Redesigning a minibinder for a CopZ zinc binding domain-containing protein

The target is a CopZ zinc binding domain-containing protein from Rhodopirellula.

Target sequence: MGCLMKTDFFWICPKDVKDQSWLFYEIKEGKLVKNSFCQSMSCPRCGKFDELSALISIDDLSISVNATADWCLSGDGVILVSSRIKHMIISEFLDECNFIDHSALGDYSICIPANSFAVDAATSEMEFHRQCKACGRYRETCGFPVVSKDLTANIAMPTTFFENVRGRVFFYACSKKFKAALLKAKARGIYFDSVVMRSET

Starting binder: DLEEILELVKNGDFEDAKKKLDKILKEMKDFFKSLELTILESQLEYIKDDDDVDDDDISKSLIIIVRQLKKIEQRRNR

Here is the predicted structure of the unmutated complex.
């Protein structure tokens, strides 16, 4: 059993998780309500749904943006990037991110990395709580993620979901090069935390 | 402290427990930033006291957050 060591990769962490932007939910009479399209996709037992599938059908969503940073976490866990940062990513990291645009997003785009990586439960101190017997999603996850292999892309999303009670929270990891580009662009609204791996015995 | 929060949860005082947890998370984020704290802040933000959520589910989620904060504090003190 090896020790934990920091890698040259970093989690891109939103500074503010209380953003009032919504894609899957809408406010009706002061209450947050899942939009009808997302409701139609929802597990009848736990209410979770496939967020990536829902984002593909962007025109069926109820979109409300209230963001001021360059890299924002929506209230329902989706990463929104400013037009300025989107164009930097396209210019410097061609084909590493997919962007979803919509007039209701204004100057923001949904950012989804093209690549994924695994955060293996056997190599991490993550906890997976209250798994739904119908769909297999967890009500929530927490803990200390440890990766088992080096990341090979400049930005990637985990195949192991970060979950809160409403759904998946899209946290991404990036290379030192990607981090440096975000810092050079003075991207607002983020901080970085080292991705950690377990060394070989 | 975290033991007081556990007592509030045990007594069903979820709003007071959430308020105290939010304060602790803000204080910890002022000293260091980590994905673990960001995850916990996200989870706390989405715990709601509404009629559709079982009190047992709210209690379990709050206890999970307290336990994780204890683990983070223990790791930092090593």
């Amino acid at each position: 059993m090896g020790c934990l060591m920091k890698t040259d990769f970093f989690w891109i962490c939103p500074k503010d998780v209380k953003d009032q932007s919504w894609l899957f939910y809408e406010i009706k009479e002061g209450k947050l309500v899942k939009n009808s399209f997302c409701q139609s996709m929802s597990c009848p037992r736990c209410g979770k749904f496939d967020e990536l599938s829902a984002l593909i059908s962007i025109d069926d969503l109820s979109i409300s943006v209230n963001a001021t940073a360059d890299w924002c976490l929506s209230g329902d866990g989706v990463i929104l990037v400013s037009s300025r940062i989107k164009h930097m990513i396209i210019s410097e990291f061609l084909d590493e991110c997919n962007f979803i645009d919509h007039s209701a997003l204004g100057d923001y785009s949904i950012c989804i990395p093209a690549n994924s990586f695994a955060v293996d439960a056997a190599t991490s101190e993550m906890e997976f709580h209250r798994q739904c017997k119908a769909c297999g999603r967890y009500r929530e996850t927490c803990g200390f993620p440890v990766v088992s292999k080096d990341l090979t892309a400049n930005i990637a999303m985990p195949t192991t979901f970060f979950e809160n009670v409403r759904g998946r929270v899209f946290f991404y990891a990036c290379s030192k090069k990607f981090k440096a580009a975000l810092l050079k662009a003075k991207a607002r609204g983020i901080y970085f935390d080292s991705v950690v791996m377990r060394s070989e015995t | 402290d975290l033991e007081e929060i556990l007592e509030l949860v045990k007594n069903g005082d979820f709003e007071d427990a959430k308020k105290k947890l939010d304060k602790i998370l803000k204080e910890m984020k002022d000293f260091f930033k980590s994905l673990e704290l960001t995850i916990l802040e996200s989870q706390l933000e989405y715990i709601k006291d509404d009629d559709d959520v079982d009190d047992d589910d709210i209690s379990k989620s709050l206890i999970i957050i307290v336990r994780q904060l204890k683990k983070i504090e223990q790791r930092r003190n090593r």

All structures and binding outcomes here are computed, not measured.

What happens to binding if we change the binder's lysine 33 to serine and isoleucine 64 to threonine? Lys33, in a loop, rests against target Tyr191, and Ile64, in helix 4, against target His129 and Glu140. Predicted binding gets far weaker, and the binder can no longer be placed reliably. The smaller polar side chains may give up important packing, though either replacement could be responsible. The starting design remains the reference, the best so far.

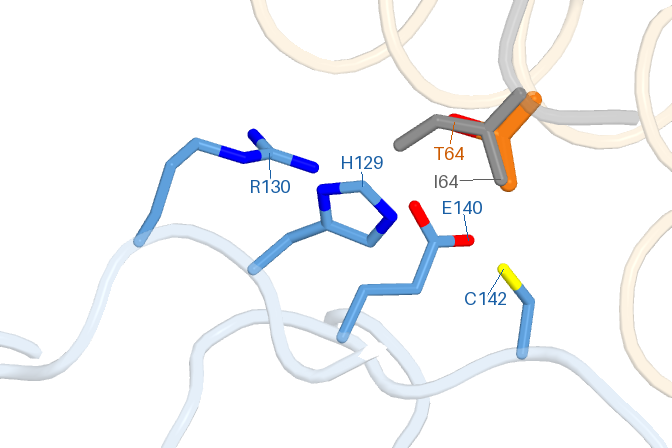
Isoleucine 64 to threonine near target His129 and Glu140, with the old side chain gray, the new one orange and target residues blue. The close-ups each come from a single predicted structure, whose polar contacts are dashed; only those that persist from model to model count as bonds in the text.

How do glutamate 36 to isoleucine and serine 42 to tyrosine compare with the reference? In helix 3, Glu36 touches target Gly143 and Phe144, and Ser42 hydrogen-bonds to target Asn164. The pair probably matches the reference in the model. Ile36 keeps the same neighbours, while Tyr42 reaches target Val17, Leu73 and Val169 and bonds to the Gly75 and Gly77 backbones. Contacts lost elsewhere may offset these gains.

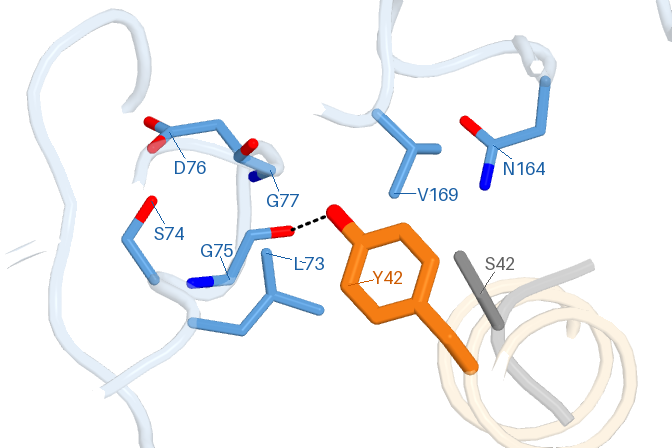
Serine 42 to tyrosine, with target Leu73, Gly75 and Val169.

Would leucine 35 to phenylalanine make a stronger or weaker candidate? Leu35, in helix 3, nestles among target Trp11, Cys13, Pro145, Phe162 and Phe171. Neither; predicted binding seems equivalent. The ring keeps all those partners, suggesting that this hydrophobic pocket accepts extra bulk without rewarding it.

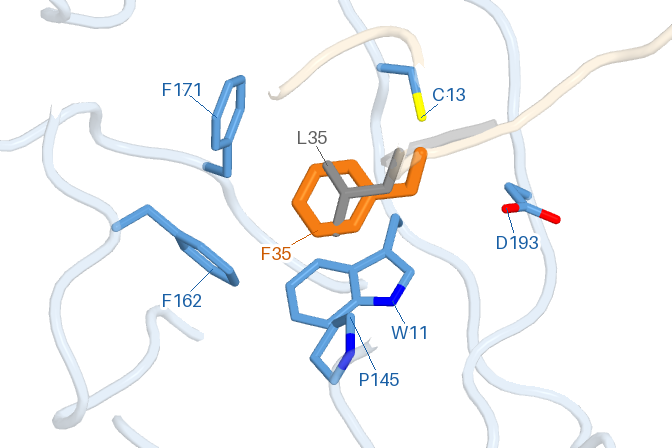
Leucine 35 to phenylalanine, with target Trp11, Phe162 and Phe171.

Is the interaction likely to be reinforced by serine 42 to histidine, replacing the hydroxyl that bonds to target Asn164? Yes, the prediction improves. His42 lies against target Val17, Leu73 and Val169 and hydrogen-bonds to the Ser74 and Gly75 backbones. Its ring plausibly fills space that serine leaves empty, although tyrosine's similar contacts bring no gain when paired with Ile36. This design becomes the reference.

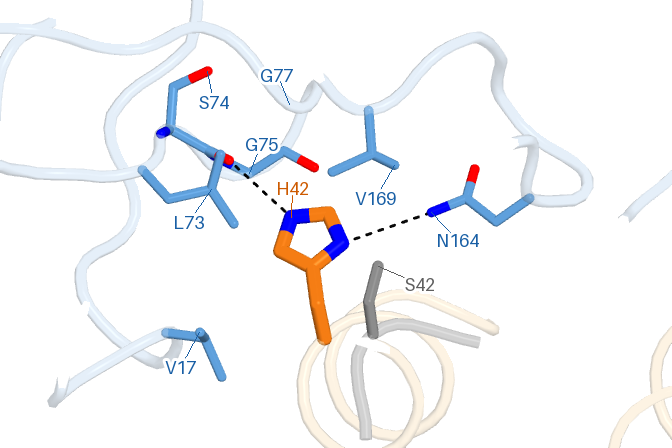
Serine 42 to histidine, with target Val17, Ser74 and Gly75.

What happens with glutamate 41 to aspartate and tyrosine 46 to leucine, both in helix 3? Glu41 touches target Val17; Tyr46 meets target Gln20, Trp22 and Gly75 and bonds to the Val17 and Asp19 backbones. Predicted binding is roughly unchanged. Leu46 sits against target Trp22 and Arg166, and a new salt bridge from Asp41 to target Lys18 may compensate for tyrosine's lost bonds.

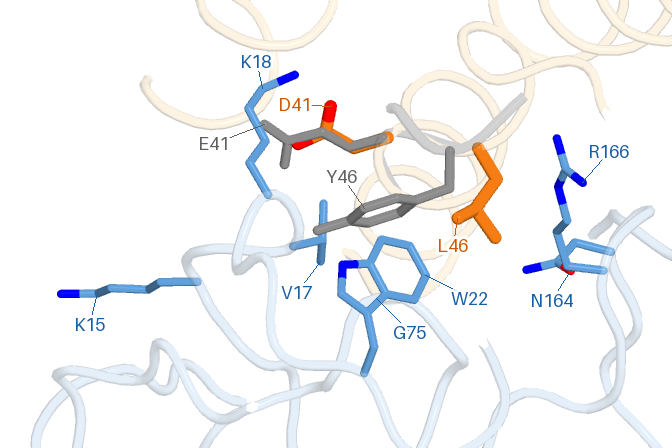
Glutamate 41 to aspartate and tyrosine 46 to leucine, with target Lys18, Trp22 and Arg166.

How does tyrosine 46 to methionine compare, giving up those same bonds with no accompanying replacement? It is expected to match the reference. The flexible Met46 contacts target Trp22, Gly75, Asn164 and Arg166, so the aromatic ring and its hydroxyl appear dispensable.

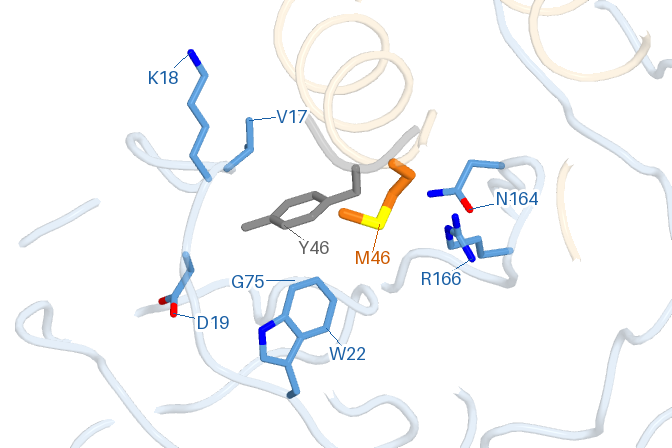
Tyrosine 46 to methionine, with target Trp22, Asn164 and Arg166.

Would leucine 35 to isoleucine with lysine 60 to glutamate be stronger or weaker? Leu35 occupies the hydrophobic pocket, while Lys60, in helix 4, lies against the similarly charged target Arg130. Weaker, the model suggests, so the pair is dropped. Glu60 gains a salt bridge to Arg130 and Ile35 stays in the pocket, but binder His42 loses its bonds to target Ser74 and Gly75, and binder Asp22 its bridge to target Lys18. Isoleucine branches close to the backbone and may shift the helix, though this round cannot separate the replacements.

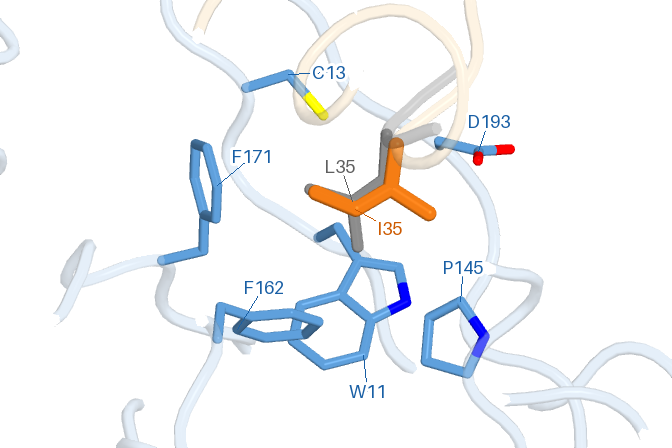
Leucine 35 to isoleucine, with target Trp11, Pro145 and Phe171.

Is the interaction reinforced by arginine 67 to serine, where helix 4 forms a salt bridge with target Glu127? No, predicted binding is likely left as is. Ser67 makes no lasting target contact, suggesting that the bridge contributes little.

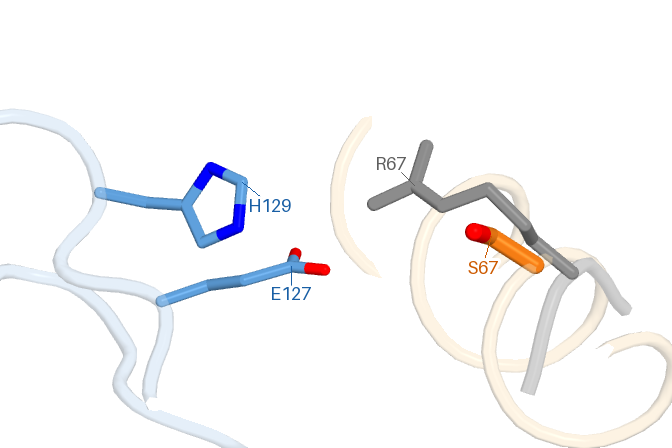
Arginine 67 to serine, with target Glu127 and His129.

What if we instead change arginine 67 to tyrosine, trading that bridge for a ring? Nothing much happens to the prediction. Tyr67 also finds no stable partner, so this position seems peripheral.

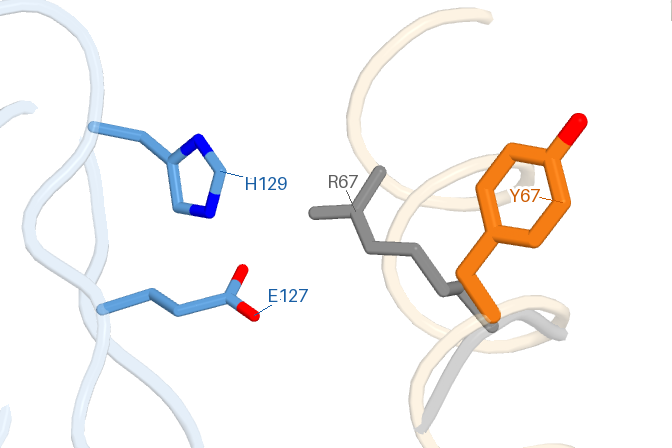
Arginine 67 to tyrosine, with target Glu127 and His129.

How do lysine 29 to glutamate and lysine 33 to arginine measure up? Lys29, in helix 2, bonds to the backbone of target Lys15, and Lys33 leans on target Tyr191. Computed binding probably matches the reference. Glu29 loses the bond at little apparent cost, while Arg33 keeps the Tyr191 contact, presumably because it shares lysine's long hydrocarbon stem.

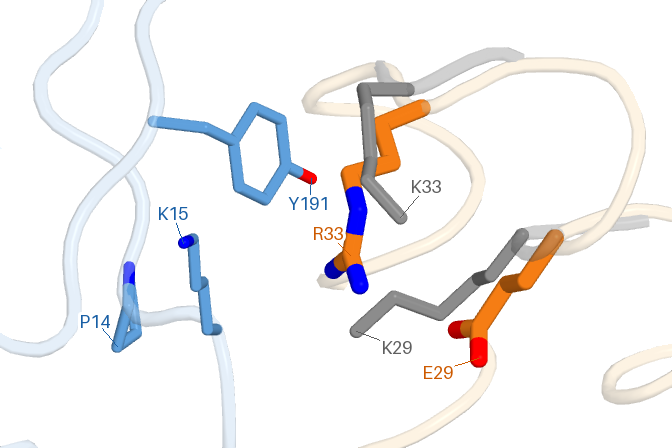
Lysine 29 to glutamate and lysine 33 to arginine, with target Lys15 and Tyr191.

Would tyrosine 46 to alanine with valine 53 to methionine be stronger or weaker? Tyr46 reaches target Gln20, Trp22 and Gly75, and the loop residue Val53 touches target Val165. Stronger, by the prediction. Ala46 sits against target Asn164 and Arg166, and Met53 stays on Val165. Target Arg166 gains a bond to the backbone of binder Glu45 and switches its salt bridge from binder Asp50 to Asp49. Alanine may let the helix settle closer, or methionine may fit better. Both are carried into the new reference.

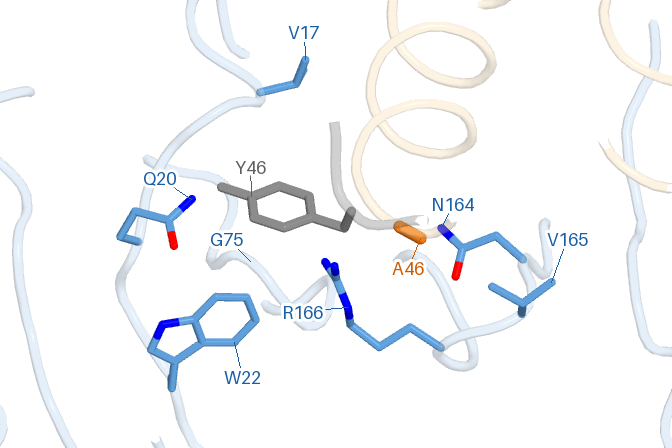
Tyrosine 46 to alanine, with target Trp22, Asn164 and Arg166.

Is the interaction reinforced by glutamate 36 to aspartate and isoleucine 39 to histidine? In helix 3, Glu36 meets target Gly143 and Phe144, and Ile39 meets target Phe162. No, the model leaves it about as it is. The shorter Asp36 only grazes its partners, while His39 adds target Thr141, Phe171 and a bond to the Glu163 backbone. Loss and gain may cancel.

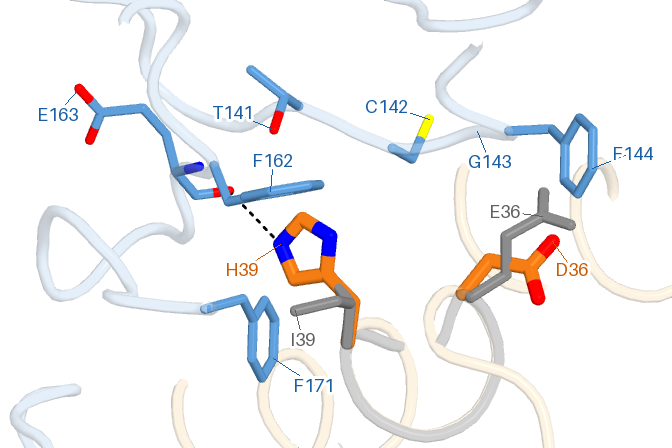
Glutamate 36 to aspartate and isoleucine 39 to histidine, with target Phe144, Phe162 and Glu163.

What happens with aspartate 51 to histidine, in the loop touching target Lys31? Predicted binding hardly moves. His51 keeps that contact, so a negative charge seems unnecessary here.

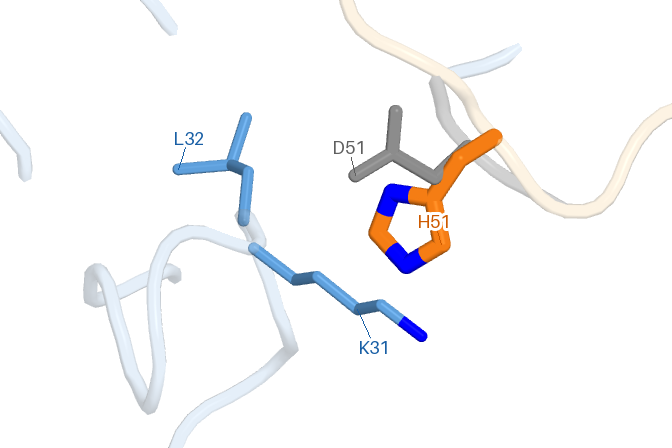
Aspartate 51 to histidine, with target Lys31 and Leu32.

How do leucine 35 to methionine and histidine 42 to tryptophan compare? Leu35 fills its pocket, and His42 bonds to target Ser74, Gly75 and Asn164. Together they are predicted to match the reference. Met35 retains most pocket contacts. Trp42 gives up the Ser74 and Gly75 bonds but spreads across target Val17, Phe162, Asn164 and Val169, so broader packing may substitute for hydrogen bonding.

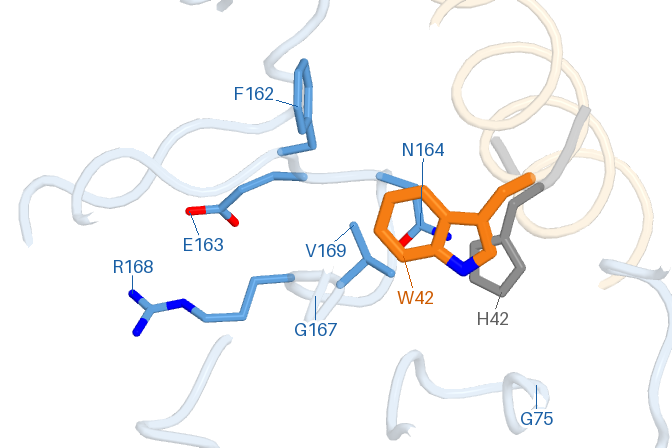
Histidine 42 to tryptophan, with target Phe162, Asn164 and Val169.

Would aspartate 50 to glycine with lysine 60 to methionine be stronger or weaker? The loop residue Asp50 just brushes target Val165, and Lys60 lies along target Arg130. Neither; the modelled binding seems equivalent. Gly50 has no persistent contact, and Met60 still rests on Arg130, which may need only a long side chain beside it.

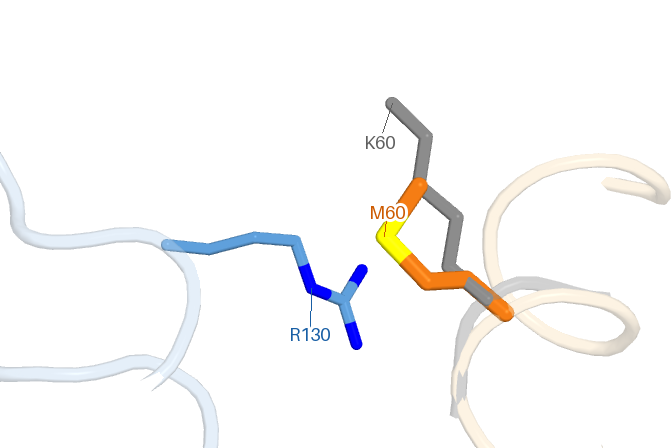
Lysine 60 to methionine, with target Arg130.

Is the interaction reinforced by lysine 60 to glutamate alone, reversing the charge beside target Arg130? No, it is expected to stay the same. Glu60 adds a salt bridge, perhaps offset by the cost of shedding water. Although the reference has since changed, this points to Ile35 as the likelier cause of the earlier pair's decline.

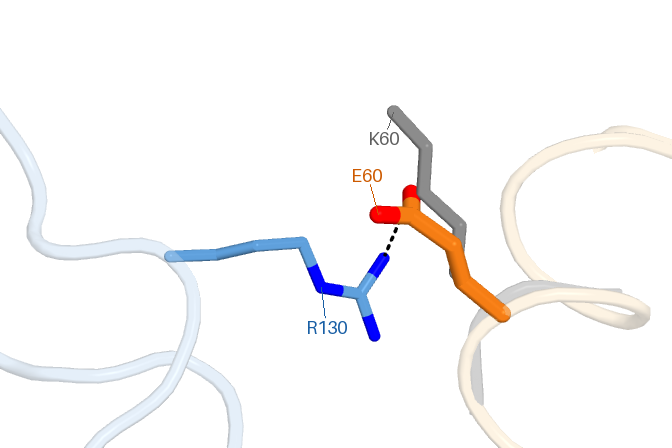
Lysine 60 to glutamate, with target Arg130.

What happens with glutamate 45 to glutamine and aspartate 51 to histidine? Glu45, in helix 3, touches target Lys18 and bonds through its backbone to target Arg166; Asp51 touches target Lys31. Predicted binding is roughly unchanged. The Arg166 bond disappears but both lysine contacts survive, suggesting that neither depends on charge.

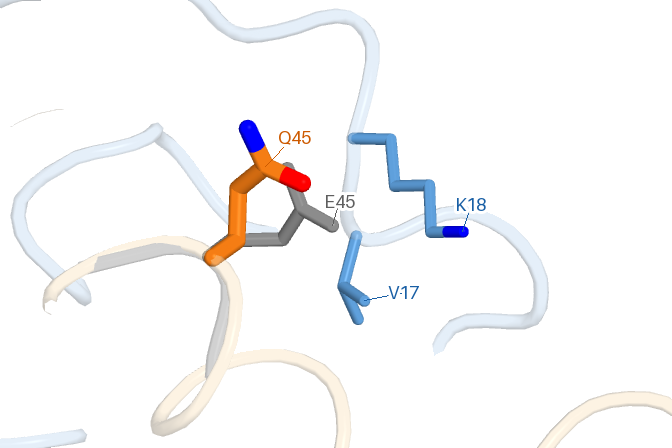
Glutamate 45 to glutamine, with target Val17 and Lys18.

The best design overall carries serine 42 to histidine, tyrosine 46 to alanine and valine 53 to methionine. It is predicted to bind better than the start, with a confidently modelled interface.

Final binder: DLEEILELVKNGDFEDAKKKLDKILKEMKDFFKSLELTILEHQLEAIKDDDDMDDDDISKSLIIIVRQLKKIEQRRNR

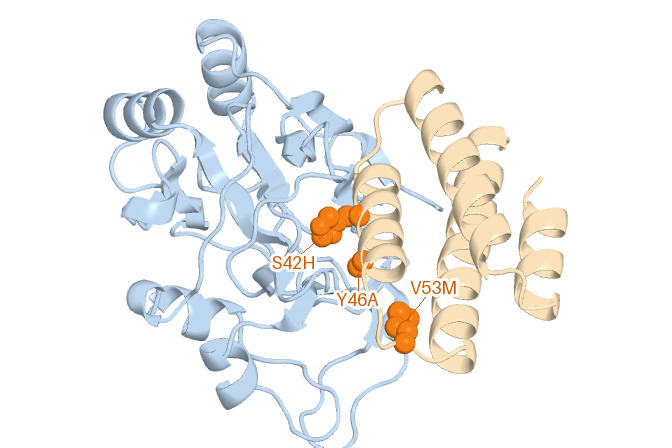
The final complex, with the target pale blue, the binder pale orange and the replaced side chains as orange spheres.

The predictions favor a binder anchored by helix 3. Position 35 suits a hydrophobic side chain in the target's Trp11, Phe162 and Phe171 pocket, with leucine, phenylalanine and methionine all accommodated. Position 42 favors a ring against target Val17 and Val169: histidine gives the only gain traced to a single replacement, and tryptophan holds level alongside Met35. Alanine at 46 and methionine at 53 are favored as a pair, along the target loop from Asn164 to Arg166.

The predictions argue against isoleucine at 35, at least with Glu60, and against putting small polar residues at both 33 and 64, which cover target Tyr191, His129 and Glu140. Changing the charge at binder positions 51, 60 or 67 alone makes little predicted difference, so fit appears to matter more than extra salt bridges.